Scientist: The target is a bacterial PIG-L family deacetylase, possibly just one domain of it: MLSSIARLFHRPNRQSAEGLCTLPVPLSLYEANRVLAFAPHPDDEVLGCGGTLSLLAKLCPVKVVLVTDGSGAGELPKGTAELRKSEFRQSLAVLGIEAFELWDLPDGAVTDSPDLGRRIATLLKNDSPDWVFAPSPSEYHRDHARIATAVDRQCRKCRHVEKLIFYEVWAPLQATHCVDVSSCWNQKMDALAKHATALRYGDYRAYMEGLNRYRSMYLPNCRYAEAFQVAKLR

The starting binder is a nanobody, numbered sequentially along its chain: EVQLQESGGGLVQAGGSLRLSCAASGSISSAYIMGWYRQAPGKQREVVAVIKRIGGTDYVDSVKGRFTISRDNAKNTVYLQMNSLKPEDTAVYYCNVVRGYGADSEEWGKGTLVTVSS

The two are predicted to dock like this:
């Protein structure tokens, strides 16, 4: 028993303890020159990457595309779509983001259609972003997963896109990178607070505090972090 | 809305120095990115140097250690100090300012010719 275990630990080609795990690494924000972020519903971009987008907005131009109207497929009161769009604009202002588009697709009815793909491709061509943020393809919400898949497909066809960066909202992802958002944590929380409609249906401040505290373990002297999966495009 | 005018180009022998200036008609203090680009005869326009509002600079590899970009917000001017010039640095040099996300928030100068003789 003990001699067999000792042989395992003294193998000539035994990996170091550091080679047994691959932890997320910091995402270098200074490399970004033009950022485009896709938000399936109002608030998703704040939840997944609000701190990171706030930091990026100080460094380069940032635009957010709101894909759906956030109406809850008729499960929410009438007028919710207009209220949520107003909250979205106020939230972006808190993040220091001035550029946005509203695509007004019905909440819960997103399909991975040729029309969606063409609209994404046209935007990528016209805007020429080098960094693109999208929800993860492994998201629990169907709209998130379908938008992520469509964005991924189109980004792989676009030479100007240097990084496609998946963020988490409902489903935690297997992170490759992270960003220390401790310095802008209050700005993220203030931006989230503008989404009063969403906050009636969930304690998202508490959820983000838990998640972003958990993700901070990868970085030294970090109180809050946002985690990302950076896609291999080339 | 902001107009850019480059100056400081000319003919110089290899190993020499030039300082390019880019004067803006309005404030550049809020510009996200300012930069110098160049276009040699028969080639595409390429980035030479950029400077970001929050102080970061970057250079194409062929000019690192020889060229320095700087900005003077009080004078609304961006500079490119070019040292140890080589014949392959011969090009029309353009100033660029990015003030926002859309294409109408980018401004380009008309260019200034730099000729480096061997």
């Amino acid at each position: 028993m003990l001699s067999s275990i000792a042989r395992l630990f003294h193998r000539p080609n035994r990996q170091s303890a550091e080679g047994l795990c691959t932890l997320p690494v910091p995402l270098s924000l200074y490399e970004a020159n033009r950022v485009l972020a896709f938000a399936p519903h109002p608030d998703d971009e704040v939840l997944g990457c609000g701190g990171t987008l706030s930091l990026l907005a100080k460094l380069c131009p940032v635009k957010v595309v709101l894909v759906t109207d956030g109406s809850g497929a008729g499960e929410l009161p009438k007028g919710t779509a207009e209220l949520r769009k107003s909250e979205f604009r106020q939230s972006l202002a808190v993040l220091g983001i001035e550029a946005f588009e509203l695509w007004d697709l019905p909440d819960g009815a997103v399909t991975d259609s040729p029309d969606l793909g063409r609209r994404i491709a046209t935007l990528l061509k016209n805007d020429s972003p080098d960094w693109v943020f999208a929800p993860s393809p492994s998201e629990y919400h169907r709209d998130h997963a379908r938008i992520a898949t469509a964005v991924d497909r189109q980004c792989r066809k676009c030479r100007h896109v240097e990084k496609l960066i998946f963020y988490e909202v409902w489903a935690p992802l297997q992170a490759t990178h992270c960003v220390d958002v401790s310095s802008c944590w209050n700005q993220k929380m203030d931006a989230l607070a503008k989404h009063a409609t969403a906050l009636r249906y969930g304690d998202y401040r508490a959820y983000m505090e838990g998640l972003n505290r958990y993700r901070s373990m990868y970085l030294p002297n970090c109180r809050y972090a946002e985690a990302f999966q950076v896609a291999k495009l080339r | 809305e902001v107009q850019l005018q480059e100056s400081g180009g000319g003919l110089v022998q290899a190993g020499g120095s030039l300082r390019l200036s880019c004067a803006a008609s309005g404030s550049i203090s809020s510009a996200y990115i300012m930069g110098w680009y160049r276009q040699a005869p028969g080639k595409q326009r390429e980035v030479v140097a950029v400077i970001k509002r929050i102080g970061g600079t970057d250079y194409v590899d062929s000019v690192k250690g020889r060229f320095t970009i700087s900005r003077d917000n009080a004078k609304n001017t961006v500079y490119l100090q070019m040292n140890s010039l080589k014949p392959e640095d011969t090009a029309v040099y353009y100033c660029n300012v990015v003030r926002g996300y859309g294409a109408d928030s980018e401004e380009w100068g008309k260019g200034t010719l730099v000729t480096v003789s061997s």

What is the site like?

Colleague: It spans the target's Tyr30 to Leu36 and Ala57 to Lys63, plus Ala99 and Asp127, mixing helix, loop and strand. The starting nanobody has no reliable placement on the target. Every structure and outcome here is computed, and none is measured in an assay.

Scientist: Suppose the nanobody takes p.Tyr32Arg, p.Arg53His and p.Gly102Arg. What happens to binding?

Colleague: Predicted binding decreases. These alter the charge of CDR1, CDR2 and CDR3, but with no dependable pose before or after, contacts cannot explain the drop.

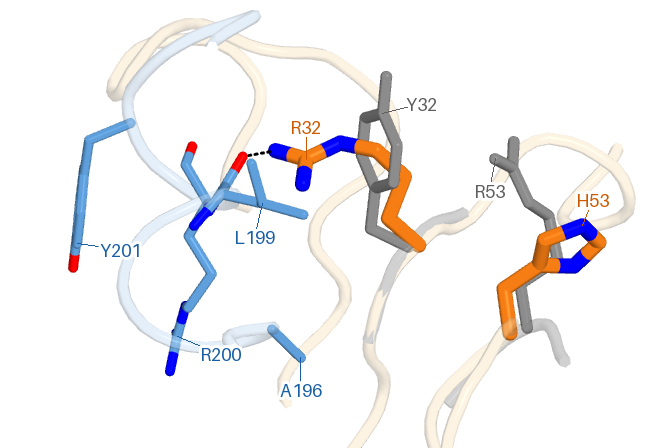
Substitutions p.Tyr32Arg and p.Arg53His near target Leu199, Arg200 and Tyr201, the old binder overlaid on the new pose, with old side chains gray, new ones orange and target residues blue. In every panel, a dashed line is a polar contact in that particular model; the text follows the consensus of the predictions, so the two can differ.

Scientist: Do p.Gly100Ser, p.Tyr101Phe and p.Gly102Asn raise, lower or preserve binding?

Colleague: They lower it, in the prediction. CDR3 loses two flexible glycines and a hydroxyl, and the placement stays uncertain.

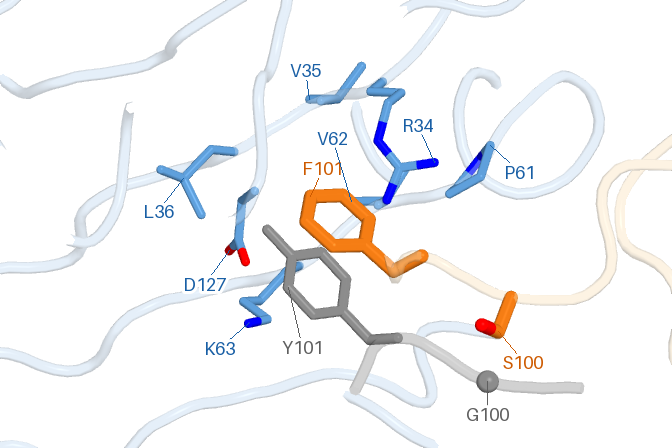
Substitutions p.Tyr101Phe and p.Gly100Ser with target Arg34, Pro61 and Lys63.

Scientist: Do p.Val98His and p.Tyr101Trp improve binding?

Colleague: No, predicted binding worsens. Both enlarge CDR3 side chains, but no trustworthy interface emerges to show which is responsible.

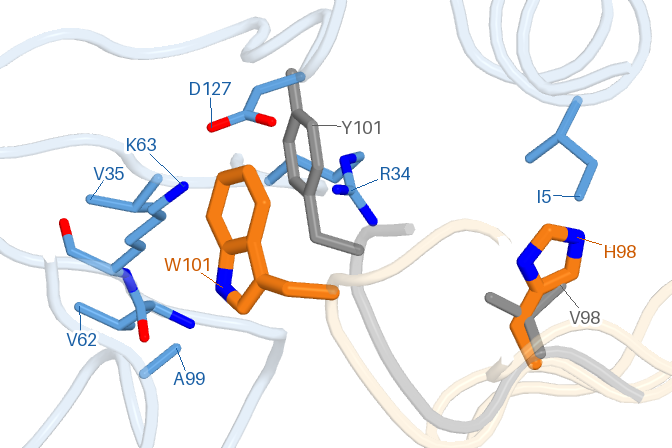
Substitutions p.Tyr101Trp and p.Val98His with target Arg34, Val62 and Lys63, the old binder overlaid on the new pose.

Scientist: Are p.Arg53Lys and p.Tyr101Val bad news for binding?

Colleague: Yes, the model says so. One keeps a positive charge and the other removes an aromatic ring, with the pose still unresolved.

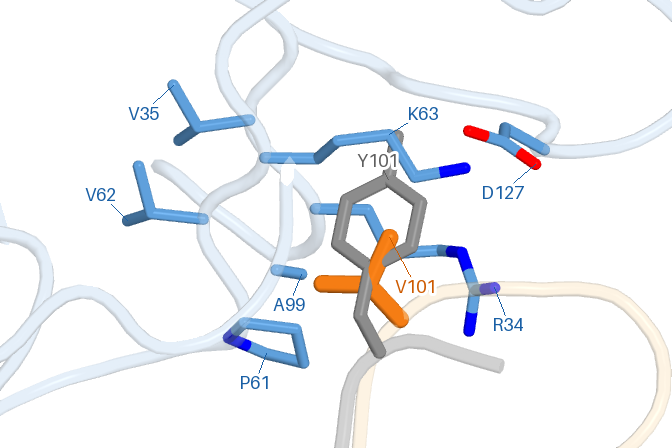
Substitution p.Tyr101Val with target Arg34, Val35 and Lys63.

Scientist: Verdict on p.Tyr32Phe with p.Tyr101Thr?

Colleague: Detrimental, as computed. CDR1 loses a hydroxyl and CDR3 a ring, and again there are no reliable contacts to interpret.

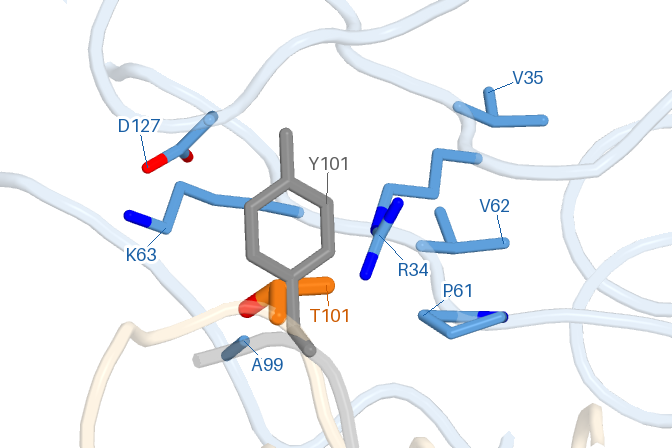
Substitution p.Tyr101Thr with target Arg34, Pro61 and Val62.

Scientist: What happens with p.Tyr32His and p.Gly102Asp?

Colleague: Binding is expected to decrease. A smaller polar ring and an added negative charge leave the nanobody without a settled position.

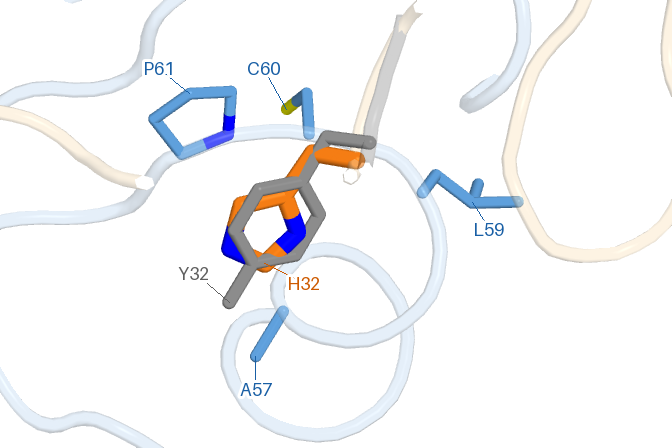
Substitution p.Tyr32His with target Leu59, Cys60 and Pro61.

Scientist: Which way do p.Tyr32Asp, p.Arg53Ile and p.Val98Leu move binding?

Colleague: Down, by prediction. CDR1 gains an acid, CDR2 loses a base and CDR3 gains a little bulk, without yielding a credible complex.

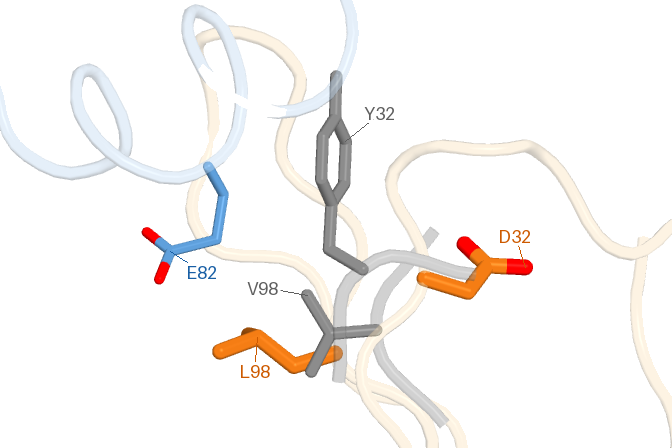
Substitutions p.Tyr32Asp and p.Val98Leu with target Glu82, the old binder overlaid on the new pose.

Scientist: Is binding improved by p.Lys52Leu, p.Ile54Ala and p.Tyr101Ile?

Colleague: No, it is modelled as worse. All three new side chains are aliphatic, and the docking remains too uncertain to suggest a cause. The starting design is still the current lead.

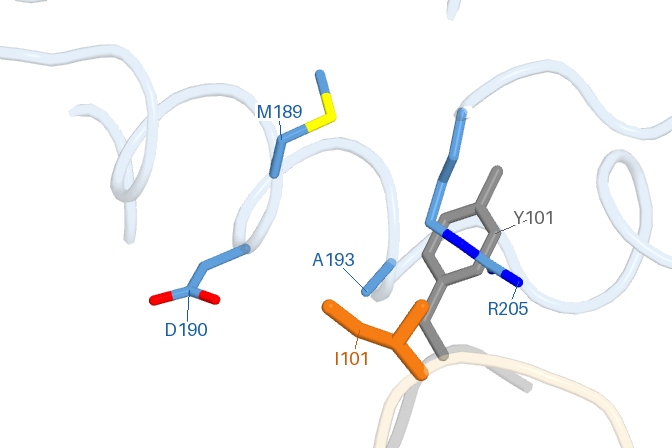
Substitution p.Tyr101Ile with target Met189, Asp190 and Arg205, the old binder overlaid on the new pose.

Scientist: Are p.Tyr32Leu and p.Tyr101Trp bad news?

Colleague: No, very good news: predicted binding rises sharply, and this becomes the current lead. A defined pose now appears, with the binder's Leu32 against target Cys60 and Pro61, a nonpolar surface suited to leucine. The binder's Trp101 makes a backbone hydrogen bond to target Arg34 and packs against it, along with Val35, Leu36, Pro61, Val62, Lys63, Ala99 and Asp127. A broad indole can cover both hydrophobic residues and the carbon stems of charged ones. Tryptophan did not suffice alongside p.Val98His, so its value probably depends on its partners.

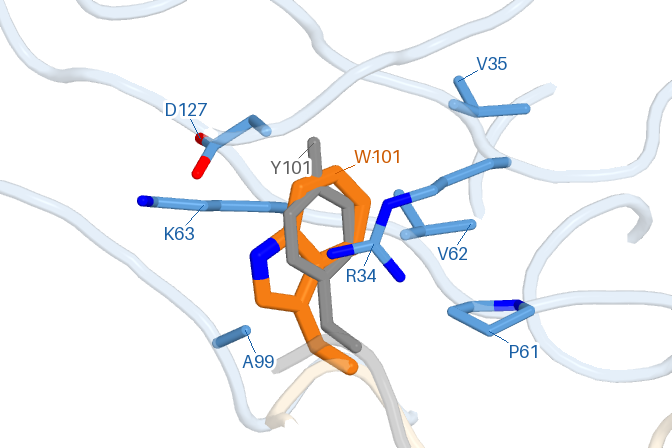
Substitution p.Tyr101Trp with target Arg34, Val35, Pro61, Val62, Lys63, Ala99 and Asp127.

Scientist: Verdict on p.Gly56Arg with p.Val98Ile?

Colleague: Neutral in the prediction, so neither is kept. In CDR2, Arg56 rests against target Tyr30, which glycine only grazed. In CDR3, Ile98 meets target Pro61 as valine did. The pose shifts, and the added contact brings no net gain.

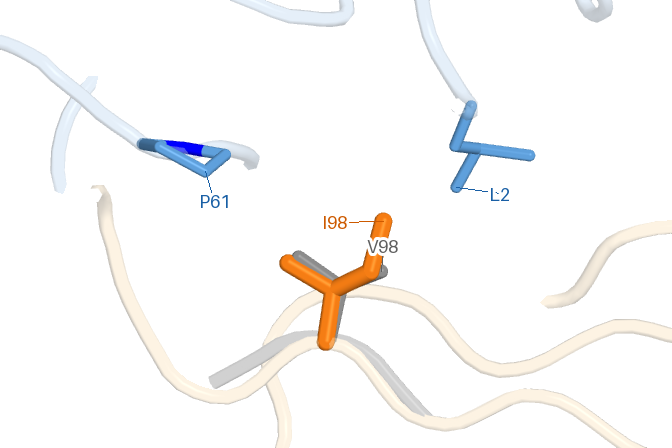
Substitution p.Val98Ile with target Leu2 and Pro61, the old binder overlaid on the new pose.

Scientist: Suppose the current lead takes p.Ile54Glu and p.Gly100Ser. What happens?

Colleague: Predicted binding decreases steeply, and the pose is no longer reliable. The binder's Ile54 lay against target Lys58 and Leu59, while its Gly100 brushed target Pro61. A carboxylate may suit that leucine poorly despite the nearby lysine, or serine may distort CDR3. This round cannot separate the two.

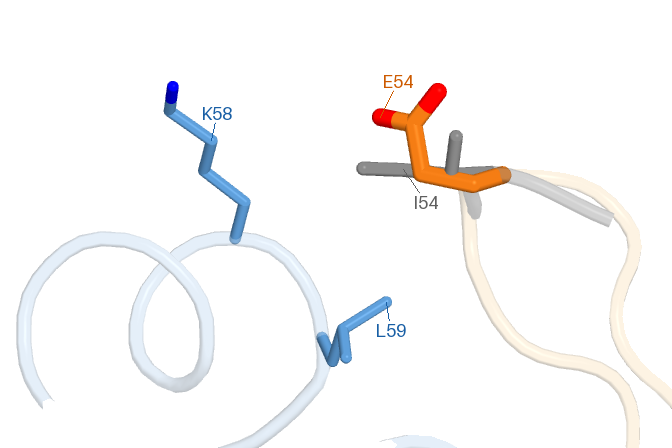
Substitution p.Ile54Glu with target Lys58 and Leu59, the variant overlaid on the earlier pose.

Scientist: Do p.Ile33Met and p.Trp101Tyr raise, lower or preserve binding?

Colleague: They lower computed binding, though a pose survives. The binder's Met33 keeps isoleucine's contacts with target Asn33 and Cys60 and adds Pro61. Its Tyr101 retains the backbone bond to target Arg34 and gains a hydrogen bond to Asp127, but loses Val35 and Leu36. Binder Glu106 also forms a salt bridge with target Arg34. I infer that the new polar contacts do not repay the lost hydrophobic coverage, although methionine could share the blame.

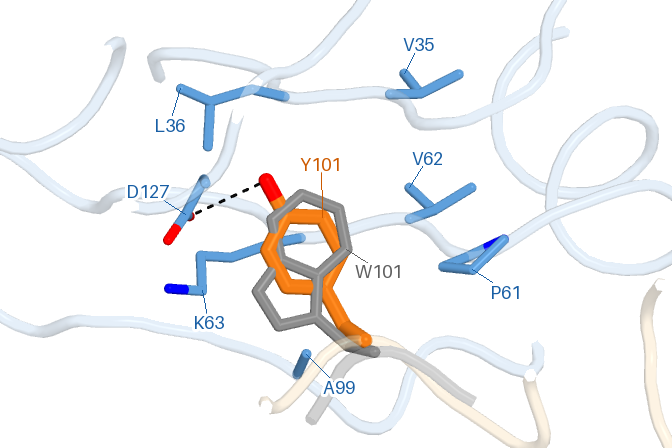
Substitution p.Trp101Tyr with target Val35, Leu36, Lys63 and Asp127.

Scientist: Do p.Leu32Ile, p.Ile33Phe and p.Lys52Phe improve binding?

Colleague: No, predicted binding is far worse, with no dependable placement. In the current lead, binder Lys52 hydrogen-bonds to the backbone of target Tyr30 and Ala32, which phenylalanine's side chain cannot do. Different branching at binder position 32 and a rigid ring at 33 might also disturb the fit around target Cys60.

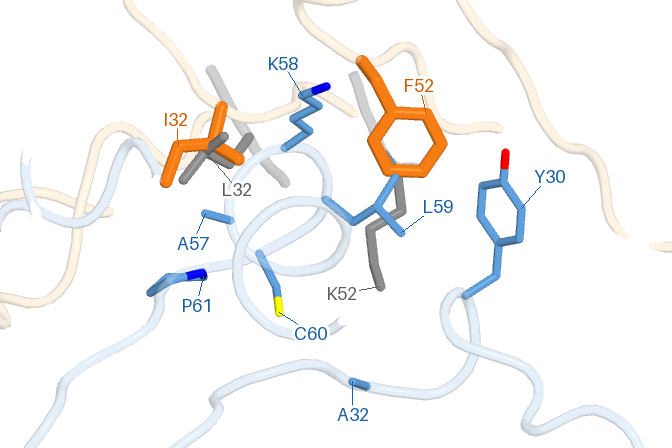
Substitutions p.Leu32Ile and p.Lys52Phe with target Tyr30, Ala32, Cys60 and Pro61.

Scientist: Are p.Arg53Trp and p.Ile54Thr bad news?

Colleague: Yes, the predicted loss is large, and the pose becomes uncertain. Binder Arg53 only skimmed target Lys58, whereas binder Ile54 packed against target Lys58 and Leu59. Threonine offers less nonpolar surface there, echoing the glutamate round, but the bulky tryptophan may also interfere.

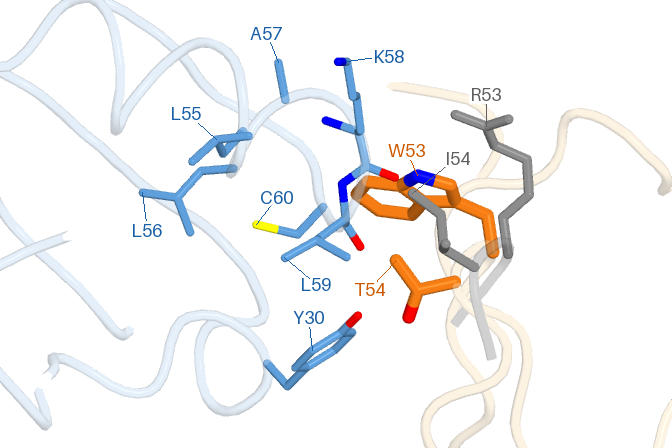
Substitutions p.Arg53Trp and p.Ile54Thr with target Ala57, Lys58 and Leu59, the variant overlaid on the earlier pose.

Scientist: Verdict on p.Leu32Phe with p.Lys52Trp?

Colleague: Strongly detrimental in the model, which no longer places the nanobody reliably. Phenylalanine may crowd target Cys60 and Pro61, where leucine fitted, and tryptophan lacks the flexible amine that reached the target's backbone. Both aromatic replacements of binder Lys52 came with changes to Leu32, so neither position can be singled out.

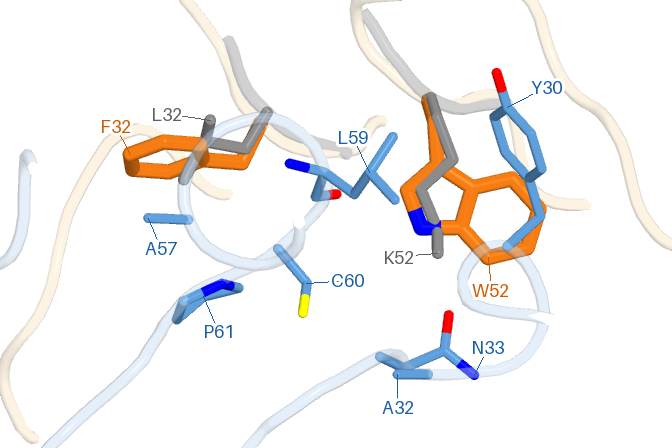
Substitutions p.Leu32Phe and p.Lys52Trp with target Tyr30, Ala32, Cys60 and Pro61, the variant overlaid on the earlier pose.

Scientist: What happens with p.Ile54Phe, p.Gly56Arg and p.Asp58Asn?

Colleague: Predicted binding increases, and all three enter the current lead. Binder Phe54 keeps target Leu59 but gives up Lys58. Binder Arg56 again lies against target Tyr30, plausibly because arginine pairs well with aromatic rings. Binder Asn58 sheds a negative charge and, like the aspartate, has no steady contact. Elsewhere, the binder's Leu32 gains target Leu59, and its Ile33 loses target Cys60. The arginine was part of a neutral pair earlier, so the credit stays with the combination.

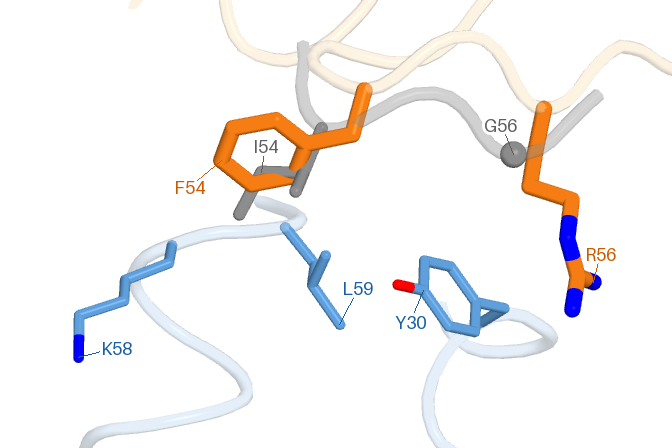
Substitutions p.Ile54Phe and p.Gly56Arg with target Tyr30, Lys58 and Leu59.

Scientist: Which way do p.Ile33Met and p.Phe54Ile move binding?

Colleague: Up, by prediction, and both are kept. The binder's flexible Met33 holds target Asn33 and regains Cys60, while its restored Ile54 still covers target Leu59. Binder Lys52 trades its bond to the backbone of target Tyr30 for one to Leu59, and packs against that leucine, which binder Leu32 no longer touches. Binder Asn58 now hydrogen-bonds to the backbone of target Tyr30.

The gain may come from this rearrangement, and neither substitution is isolated. Still, methionine's presence here suggests that losing Trp101 drove the earlier decline, and phenylalanine was evidently not essential to an improved design.

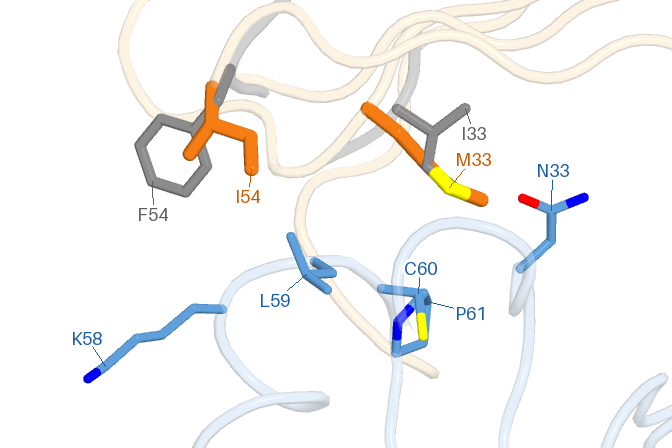
Substitutions p.Ile33Met and p.Phe54Ile with target Asn33, Leu59 and Cys60.

Scientist: Where does that leave the design?

Colleague: The current lead is the best overall, carrying p.Tyr32Leu, p.Ile33Met, p.Gly56Arg, p.Asp58Asn and p.Tyr101Trp. It is predicted to bind far better than the start, with moderate confidence in the interface. Its sequence is: EVQLQESGGGLVQAGGSLRLSCAASGSISSALMMGWYRQAPGKQREVVAVIKRIGRTNYVDSVKGRFTISRDNAKNTVYLQMNSLKPEDTAVYYCNVVRGWGADSEEWGKGTLVTVSS

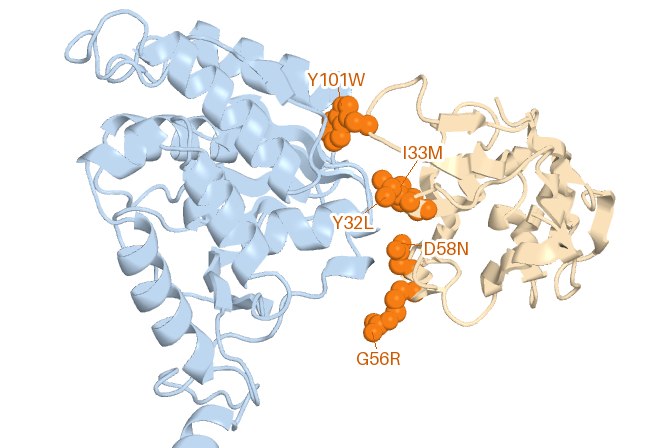
The whole final complex, with the target pale blue, the binder pale orange and side chains that differ from the start as orange spheres.

Scientist: What does this target want from a binder?

Colleague: The predictions favor a broad aromatic at binder position 101, with tryptophan covering target Arg34, Val35, Pro61 to Lys63, Ala99 and Asp127, and making a backbone bond to Arg34. They favor nonaromatic hydrophobic side chains around the target's Leu59, Cys60 and Pro61, supplied by binder Leu32, Met33, Ile54 and Val98.

The polar anchors are the binder's Lys52, bonding to target Asn33 and the backbone of Ala32 and Leu59, and its Asn58, bonding to the backbone of target Tyr30. Binder Arg56 adds packing against that tyrosine.

The predictions argue against aromatics at binder positions 32 and 52, polar or acidic residues at 54, and shrinking Trp101 even in exchange for a hydrogen bond. Each caution comes from combined substitutions, so it is a guide rather than a proven rule for that position.